Our target was a solute-binding protein family 3/N-terminal domain-containing protein from Rhodospirillales, possibly just one domain of it.

Here is the target sequence: MIKTLFCGWLFCFLTLGNVSALEFYTEDFPPYNYMEGKELKGIGPNIIRELSKEVGEEPKITVLPWARAYKYAQEIPEVGIFSIVRTPKREDVFHWVGPLYTVRIGLYAEKANKHLYQGTNEENLDQARKVGNIAVQLGGAGEELLTTLRFQNLNKIVNVNKAMFLLLKGRYDLLETSDAYMSYMAKEEGISVDVVSEIALIGQYDMYLAFSKSTPLEVVQKWQDALDRLRQRQSVGNPS

We began with this nanobody: EVQLVESGGGLVQAGGSLRLSCVASGIFSYNYALAWYRQPPGNERDWVATIAGVASAYADSVKGRFTVSRDNAKNTLYLQMNSLEPEDTATYYCWDIYRKIWGQGTLVTVSS

In silico complex, binder last:
Amino acid sequence: MIKTLFCGWLFCFLTLGNVSALEFYTEDFPPYNYMEGKELKGIGPNIIRELSKEVGEEPKITVLPWARAYKYAQEIPEVGIFSIVRTPKREDVFHWVGPLYTVRIGLYAEKANKHLYQGTNEENLDQARKVGNIAVQLGGAGEELLTTLRFQNLNKIVNVNKAMFLLLKGRYDLLETSDAYMSYMAKEEGISVDVVSEIALIGQYDMYLAFSKSTPLEVVQKWQDALDRLRQRQSVGNPS
Amino acid sequence: EVQLVESGGGLVQAGGSLRLSCVASGIFSYNYALAWYRQPPGNERDWVATIAGVASAYADSVKGRFTVSRDNAKNTLYLQMNSLEPEDTATYYCWDIYRKIWGQGTLVTVSS
């Protein structure tokens, strides 16, 4: 009595959908997008994975220096970049899905200098215009925003991951960044976040997913619809 | 088509107050930079105030008297003008810095 071995997945091969890998680029910017060992963590990658599942795609996410990620997203057909600020200068460069999440941004001083900023938010901004320098990310939306707000004392930095250390060393008088970044870097260095103080609130950045311009609009809409469904589930009070 | 609509202008006596509104179509983000300009009769447009997020900047001539604010849920920019002076008489425009779009303007006249 010979048992014919059925390949148990033979009927599953007809149901194995064509899993296509969409490529996504982002930068290292903890805690929003960051590597912890070999694991990519943060709200950015988490949302991309959830949207990819919703649309039936497998994501391939590559962390690159911002300039390279931005260049690849412009030049490579049918790829995405995420955790990107949507600005008028970028509006016609990409197709947009979002916003994915929001980053709250302020100006930070070392604690020893907090006494210089004891007024209203506007009075503290006026004081900040008079300091020697304010660190901002080179080519970031914060540089453009603060220039529009009549700041003339901006110092542009490439490596934001060292920004807290340089602030504490007195290289900068102020740092433009998020409260989440300051808390993350304080934890990574084993110091209290209380060594710095937010002295003024600037606003927030809405972070997007952007597809290369060659991406079919039907694909872009499919991802936006997935985001809208995800938001509806969260806003209708999915059980906590 | 112009997508910025100002309102709230009018005649007011010196020392009075007015609140101007600018309703914008499209998506507002907290960082989206909007500004107020004014054009006194027979003169060029002068910058008055800028807002991006909760941060603002003011011309020296209005600092302490004018406050710019916005309500993103209503896509509306405000200019609260207090302690008005005859020199504040102008047509006030809102300006979308990124799209480079002007509103149609609203006239403020401050009588002595």
């Amino acid at each position: 009595m010979i048992k014919t071995l059925f390949c148990g997945w033979l009927f599953c091969f007809l149901t194995l959908g064509n899993v296509s890998a969409l490529e996504f680029y982002t930068e290292d910017f903890p805690p929003y997008n960051y590597m912890e060992g070999k694991e990519l963590k943060g709200i950015g990658p988490n949302i991309i994975r959830e949207l990819s599942k919703e649309v039936g795609e497998e994501p391939k996410i590559t962390v690159l220096p911002w300039a390279r990620a931005y260049k690849y997203a412009q030049e490579i057909p049918e790829v995405g970049i995420f955790s990107i600020v949507r600005t008028p200068k970028r509006e016609d460069v990409f197709h947009w899905v979002g916003p994915l999440y929001t980053v709250r941004i302020g100006l930070y001083a070392e604690k020893a200098n907090k006494h210089l900023y004891q007024g209203t938010n506007e009075e503290n901004l006026d004081q900040a215009r008079k300091v020697g320098n304010i660190a901002v990310q080179l080519g970031g939306a914060g540089e453009e925003l603060l220039t529009t707000l009549r700041f003339q004392n901006l110092n542009k930095i490439v490596n934001v991951n060292k920004a807290m250390f340089l602030l504490l060393k007195g290289r900068y008088d102020l740092l433009e960044t998020s409260d989440a970044y300051m808390s993350y870097m304080a934890k990574e260095e084993g110091i209290s976040v209380d060594v710095v103080s937010e002295i003024a609130l600037i606003g927030q950045y809405d972070m997007y997913l952007a597809f290369s311009k060659s991406t079919p609009l039907e694909v872009v809409q499919k991802w936006q619809d997935a985001l809208d469904r995800l938001r509806q589930r969260q806003s209708v009070g999915n059980p906590s | 088509e112009v997508q910025l609509v100002e309102s709230g202008g009018g005649l007011v006596q010196a020392g009075g107050s007015l609140r101007l509104s600018c309703v914008a179509s499209g998506i507002f983000s907290y960082n989206y930079a909007l500004a107020w300009y004014r054009q006194p009769p027979g003169n060029e447009r002068d910058w008055v105030a800028t807002i991006a997020g909760v941060a603002s900047a003011y011309a020296d001539s209005v600092k302490g008297r004018f406050t710019v604010s916005r309500d993103n849920a209503k896509n509306t920019l405000y200019l609260q003008m207090n302690s008005l002076e005859p020199e504040d008489t102008a047509t006030y425009y809102c300006w979308d810095i990124y799209r480079k779009i002007w509103g149609q303007g609203t006239l403020v006249t401050v009588s002595s």

Residues are numbered sequentially along each chain, with no antibody scheme. Every structure and binding effect here, however plausible, was computed rather than measured.

At the start, the binder's CDR2 lay along the target's strand at Leu201 and Ile202, making a backbone hydrogen bond, and reached the helical Leu149. In CDR1, Tyr30 and Asn31 met the target's Gln204, while Tyr98 of CDR3 rested on its Pro88. From the framework, Trp47 leaned on the target's Arg150, and Lys63 paired with its Asp126. This was the current lead until a design beat it.

## Design 1: Y30S

Once Y30S was introduced, the binder was predicted to be neither tighter nor weaker. Its tyrosine had rested against the target's Gln204, whereas serine only grazed Asp206. The ring was apparently contributing little, and we kept the starting design.

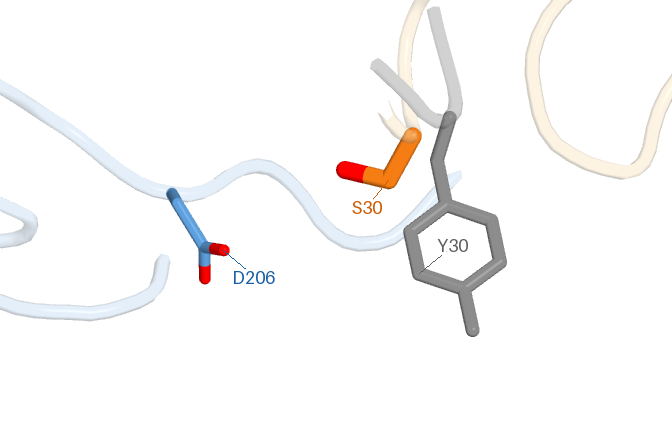
Y30S near the target's Asp206, with the old binder laid onto the new pose; in close-ups, old side chains are gray, new ones orange and target residues blue. In every panel, a dashed line is a polar contact in that particular model; the text goes by what most predictions agree on, which may be fewer bonds.

## Design 2: Y98F

For Y98F, the computed verdict was an impaired binder. Tyr98 had sat on the target's Pro88, but with phenylalanine the binder could not be placed reliably. Only a hydroxyl had gone, and the known contacts did not explain why that mattered here. The swap was dropped.

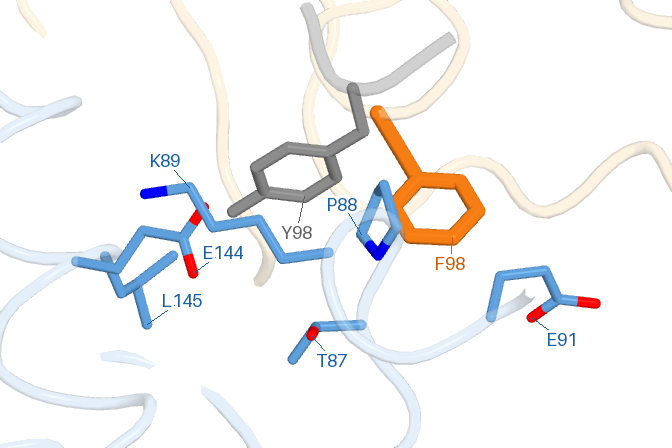
Y98F laid onto the earlier design's pose, among target residues including Pro88, Lys89 and Glu91.

## Design 3: G53Q

G53Q yielded a binder predicted to grip the target more firmly. The CDR2 glycine had hardly reached the target's Ile202 and Gly203; glutamine lay against Tyr205, plausibly filling space that had been empty.

The neighbours adjusted too. The binder's Asn31 moved its hydrogen bond from the target's Gln204 backbone to that of Asp206 and picked up Val85, while Val54 shifted from Ile202 to Gly203. This design became the current lead.

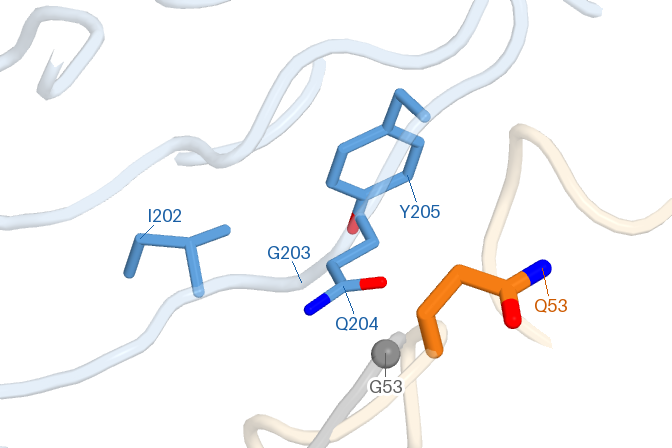
G53Q beside the target's Ile202, Gly203, Gln204 and Tyr205.

## Design 4: Y32V

Y32V appeared, in the model, to impair binding. Both tyrosine and valine at this CDR1 position touched the target's Pro88, so the contacts alone did not account for it. Perhaps the ring covered the proline better or supported its own loop. Tyr32 stayed.

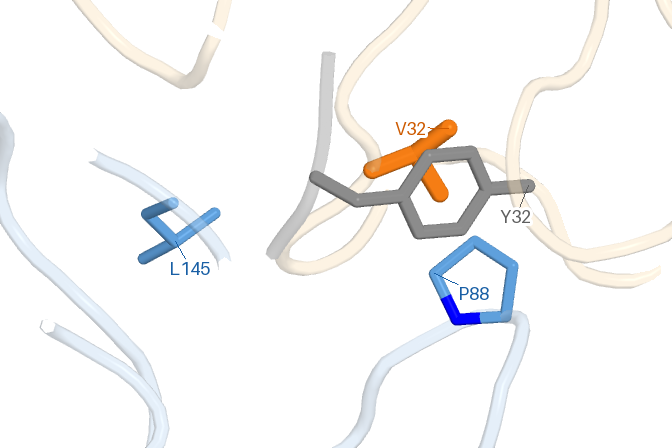
Y32V with the target's Pro88 and Leu145.

## Design 5: Y58K

With Y58K in place, the binder was predicted to be tighter. This CDR2 tyrosine had leaned on Glu122, in a target helix. Lysine kept that contact and added a salt bridge, giving the acid a complementary charge. That likely outweighed the binder's Ala55 losing touch with the target's Leu149. Lys58 joined Gln53 in the current lead.

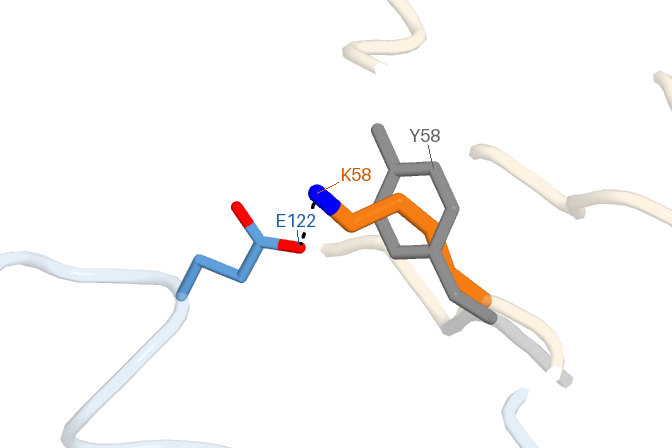
Y58K and the target's Glu122.

## Design 6: Y30V, A52L and A57S

For Y30V, A52L and A57S together, the predicted verdict was an improved binder. Ala52 had reached only the target's Leu149, while leucine spread across Leu145, Thr148 and Leu149, a largely greasy helix face. Ser57 gave up alanine's contact with the target's Arg150 but stayed on Leu149 and hydrogen-bonded to its backbone. Tyr30 had by now been resting on and hydrogen-bonding to the target's Arg86; valine found no lasting partner.

Elsewhere, the binder's Asn31 bonded to the Arg86 backbone, Ala33 met Pro88, and Tyr98 reached Lys89. We could not credit any single swap, and all three entered the current lead.

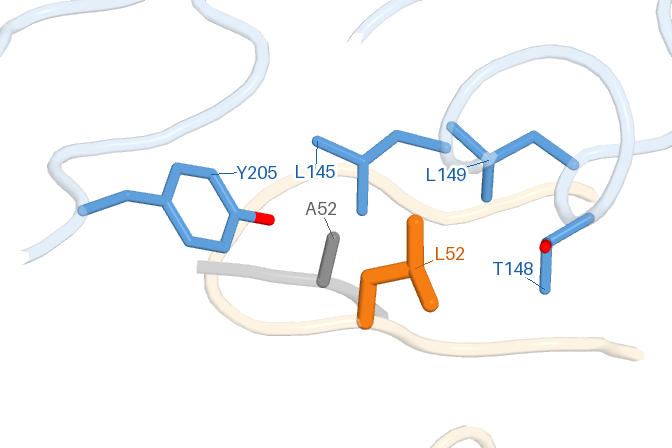
A52L with the target's Leu145, Thr148, Leu149 and Tyr205.

## Design 7: S29T

S29T produced a binder expected to hold the target less firmly. Serine and threonine alike only brushed the target's Glu91. The differences lay farther off: the binder's Ala33 left Pro88, and Tyr98 gained Asp92 but lost its packing and hydrogen bond with Thr148. The added methyl may have nudged CDR1 and its neighbours. We kept Ser29.

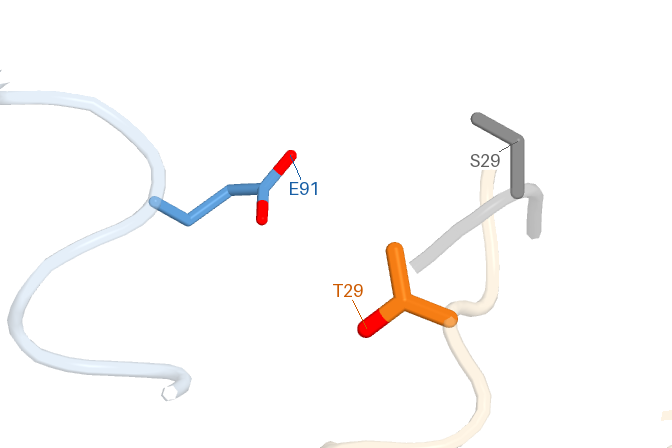
S29T near the target's Glu91, with the old binder laid onto the new pose.

## Design 8: V30L, L52I and Y98H

V30L, L52I and Y98H together appeared to weaken predicted binding. The binder's position 30 still had no regular partner, and Ile52 touched the same helix residues as leucine. His98 stayed on the target's Pro88 and Lys89, bonding to the Pro88 backbone, but lost Thr148.

The binder's Tyr32 replaced Ala33 on Pro88, Val54 left Gly203, and Ala55 lost its backbone hydrogen bond with Ile202. That loosening along the target's strand may have been the cost, though no one swap could be blamed. None was kept.

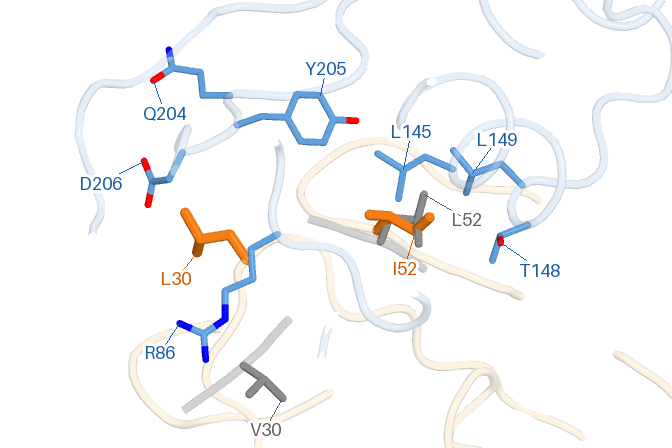
L52I and V30L, with target residues including Arg86, Leu145, Thr148 and Leu149.

## Design 9: V30P

Once V30P was introduced, predicted binding was about the same. Neither valine nor proline made lasting contact with the target, and CDR1 seemed to tolerate proline's backbone restraint. The current lead stood.

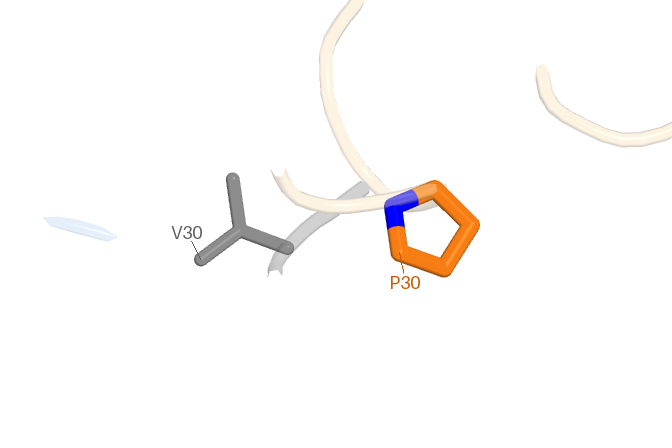
V30P, with the old binder laid onto the new pose and no target residue near enough to draw.

## Design 10: Y98T

The modelled verdict on Y98T was an equivalent binder. Tyrosine had spanned the target's Pro88, Lys89 and Thr148, hydrogen-bonding to the last; threonine retained only Pro88. The binder's Arg99 also lost its salt bridge with Asp92, and Lys63 approached the like-charged Arg129, while Tyr37 gained a hydrogen bond to Arg150.

That gain may have compensated, but the contacts did not readily explain a tie. Tyr98 stayed, although an aromatic ring seemed optional here.

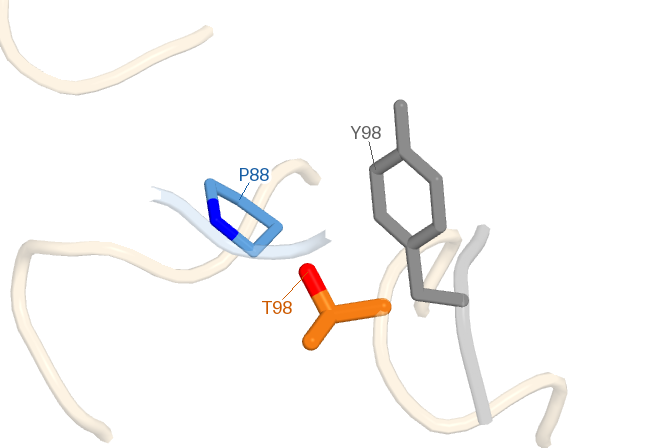
Y98T and the target's Pro88, with the old binder laid onto the new pose.

## Design 11: V30M, N31R and L52N

V30M, N31R and L52N gave a binder predicted to grip less firmly, and its pose shifted. Met30, like valine, found no steady partner. Arg31 exchanged asparagine's hold on the target's Arg86 backbone and Pro88 for a salt bridge with Asp206. Asn52 abandoned the helix face for a hydrogen bond to the Ile202 backbone.

The binder's Gln53 left Tyr205 and Ala33 left Pro88, while new hydrogen bonds formed, including Thr50 to the target's Thr148 backbone and Ser56 to Glu122. Polar gains apparently did not repay the lost packing, and we discarded the set.

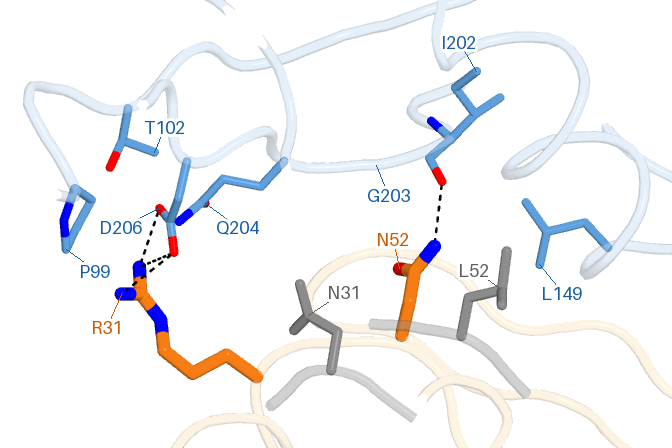
L52N and N31R, with target residues including Leu149, Ile202 and Asp206.

## Design 12: L52A, S56T and Y98F

L52A, S56T and Y98F together appeared to have little effect on predicted binding. Ala52 retreated to the target's Leu149 alone. Where Ser56 had merely skimmed the target, Thr56 hydrogen-bonded through its backbone to Arg129. Phe98 left Lys89 and Thr148 to lie along Arg86, Thr87, Pro88 and Glu91.

The binder's Val30 and Tyr32 also settled on that target segment, while Asn31 lost its hydrogen bond, Ala33 its Pro88 contact and Arg99 its salt bridge. Gains and losses may have cancelled. Notice that Y98F, unfavorable alone earlier, was tolerated in this company. The current lead was unchanged.

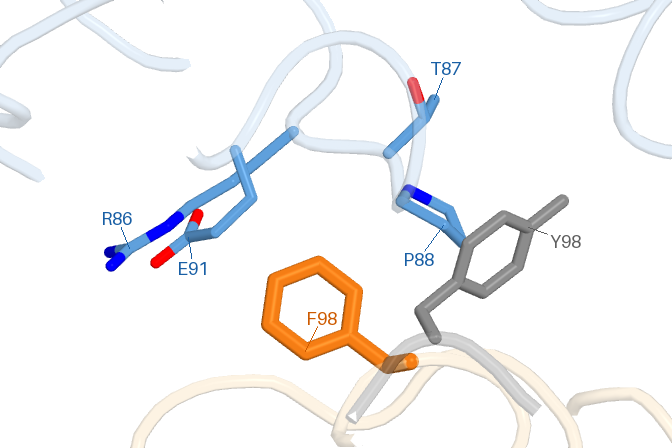
Y98F with the target's Arg86, Thr87, Pro88 and Glu91, the old binder laid onto the new pose.

## Design 13: N31Y

With N31Y introduced, the binder was predicted to be weaker. Asparagine had bonded to the target's Arg86 backbone and touched Pro88. Tyrosine reached more widely, over Arg86, Thr87, Pro88 and Tyr205, and bonded to the Asp206 backbone.

The binder's Tyr37 gained a bond to Arg150, but Ala33 lost Pro88, Tyr98 its packing on Thr148, and Arg99 its bridge to Asp92. The bulky ring may have displaced its neighbours, so Asn31 stayed.

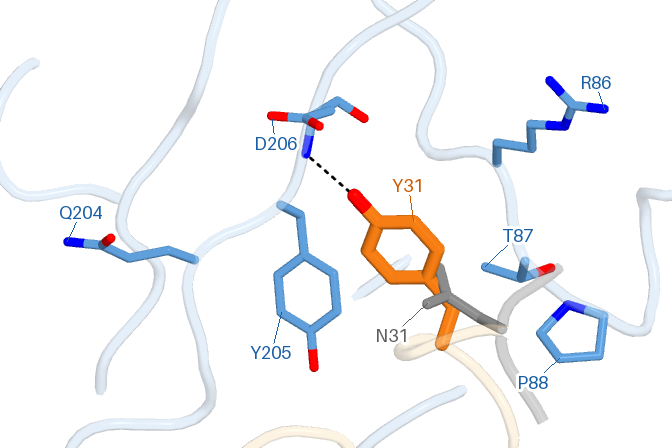
N31Y among the target's Arg86 to Pro88 and Gln204 to Asp206.

## Design 14: K58N

For K58N, the predicted verdict was an impaired binder. Shorter and uncharged, asparagine lost lysine's salt bridge with the target's Glu122 and found no steady substitute. The binder's Ala33, Tyr98 and Arg99 suffered the same losses as with N31Y, despite new hydrogen bonds from Tyr37 to Arg150 and Ser57 to Arg129. Taken with Y58K, this suggested that the positive charge mattered. We kept lysine.

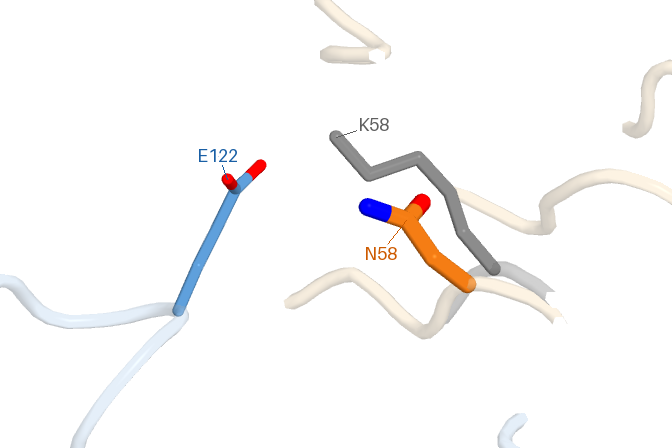
K58N and the target's Glu122.

## Design 15: L52R

L52R yielded a binder predicted to grip far less firmly. Leucine had nestled against the target's Leu145, Thr148 and Leu149; with arginine, no trustworthy pose emerged. A long, charged side chain probably could not be accommodated on that mostly nonpolar patch, and the swap was rejected.

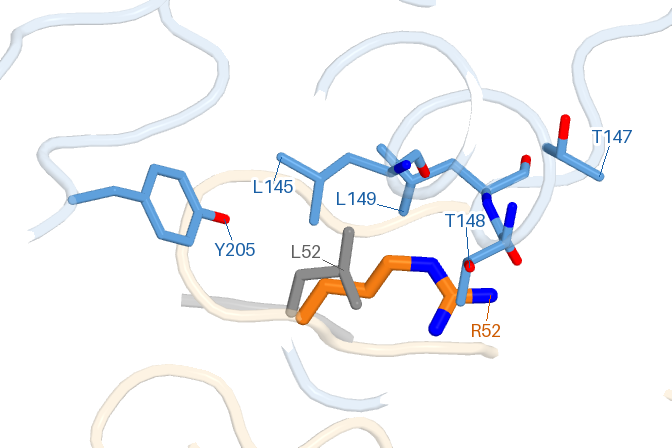
L52R laid onto the earlier design's pose, near target residues including Leu145, Thr148 and Leu149.

## What this target wants

The best was design 6, carrying Y30V, A52L, G53Q, A57S and Y58K. It had a confidently modelled interface and was predicted to bind far better than the start.

Here is its sequence: EVQLVESGGGLVQAGGSLRLSCVASGIFSVNYALAWYRQPPGNERDWVATILQVASSKADSVKGRFTVSRDNAKNTLYLQMNSLEPEDTATYYCWDIYRKIWGQGTLVTVSS

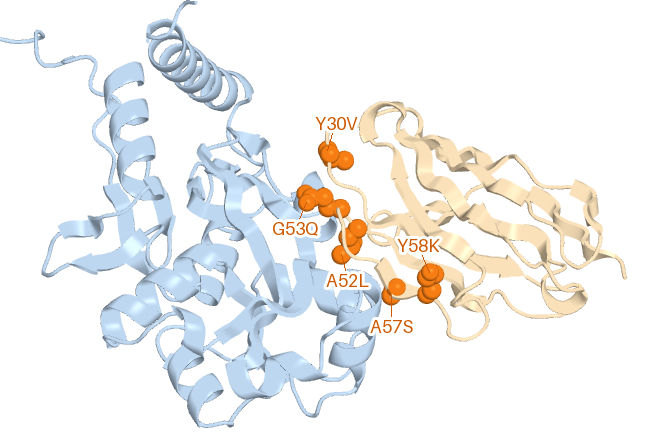
The final complex, with the target pale blue, the binder pale orange and side chains that differ from the start as orange spheres.

So what did the predictions favor? Above all, a close-fitting CDR2. That meant a nonpolar residue at the binder's position 52 facing the target's Leu145, Thr148 and Leu149, with leucine in the best design and alanine tolerated alongside other swaps. It meant glutamine at 53 against Tyr205, lysine at 58 opposite Glu122, and small residues at 55 and 57 bonding to the Ile202 and Leu149 backbones.

Around the target's Pro88, the predictions favored keeping the binder's Asn31, Tyr32 and Ala33, with Ser29 nearby. Position 30 was permissive, and position 98 depended on context. The binder's Lys63 and Arg99 supplied salt bridges to Asp126 and Asp92, and Trp47 rested on Arg150, though none was tested directly.

The predictions argued against arginine, and possibly other polar residues, at 52, against bulk at 31, against shrinking 32, and against removing the charge at 58. A side chain's extra contacts did not guarantee better predicted binding when its neighbours lost theirs.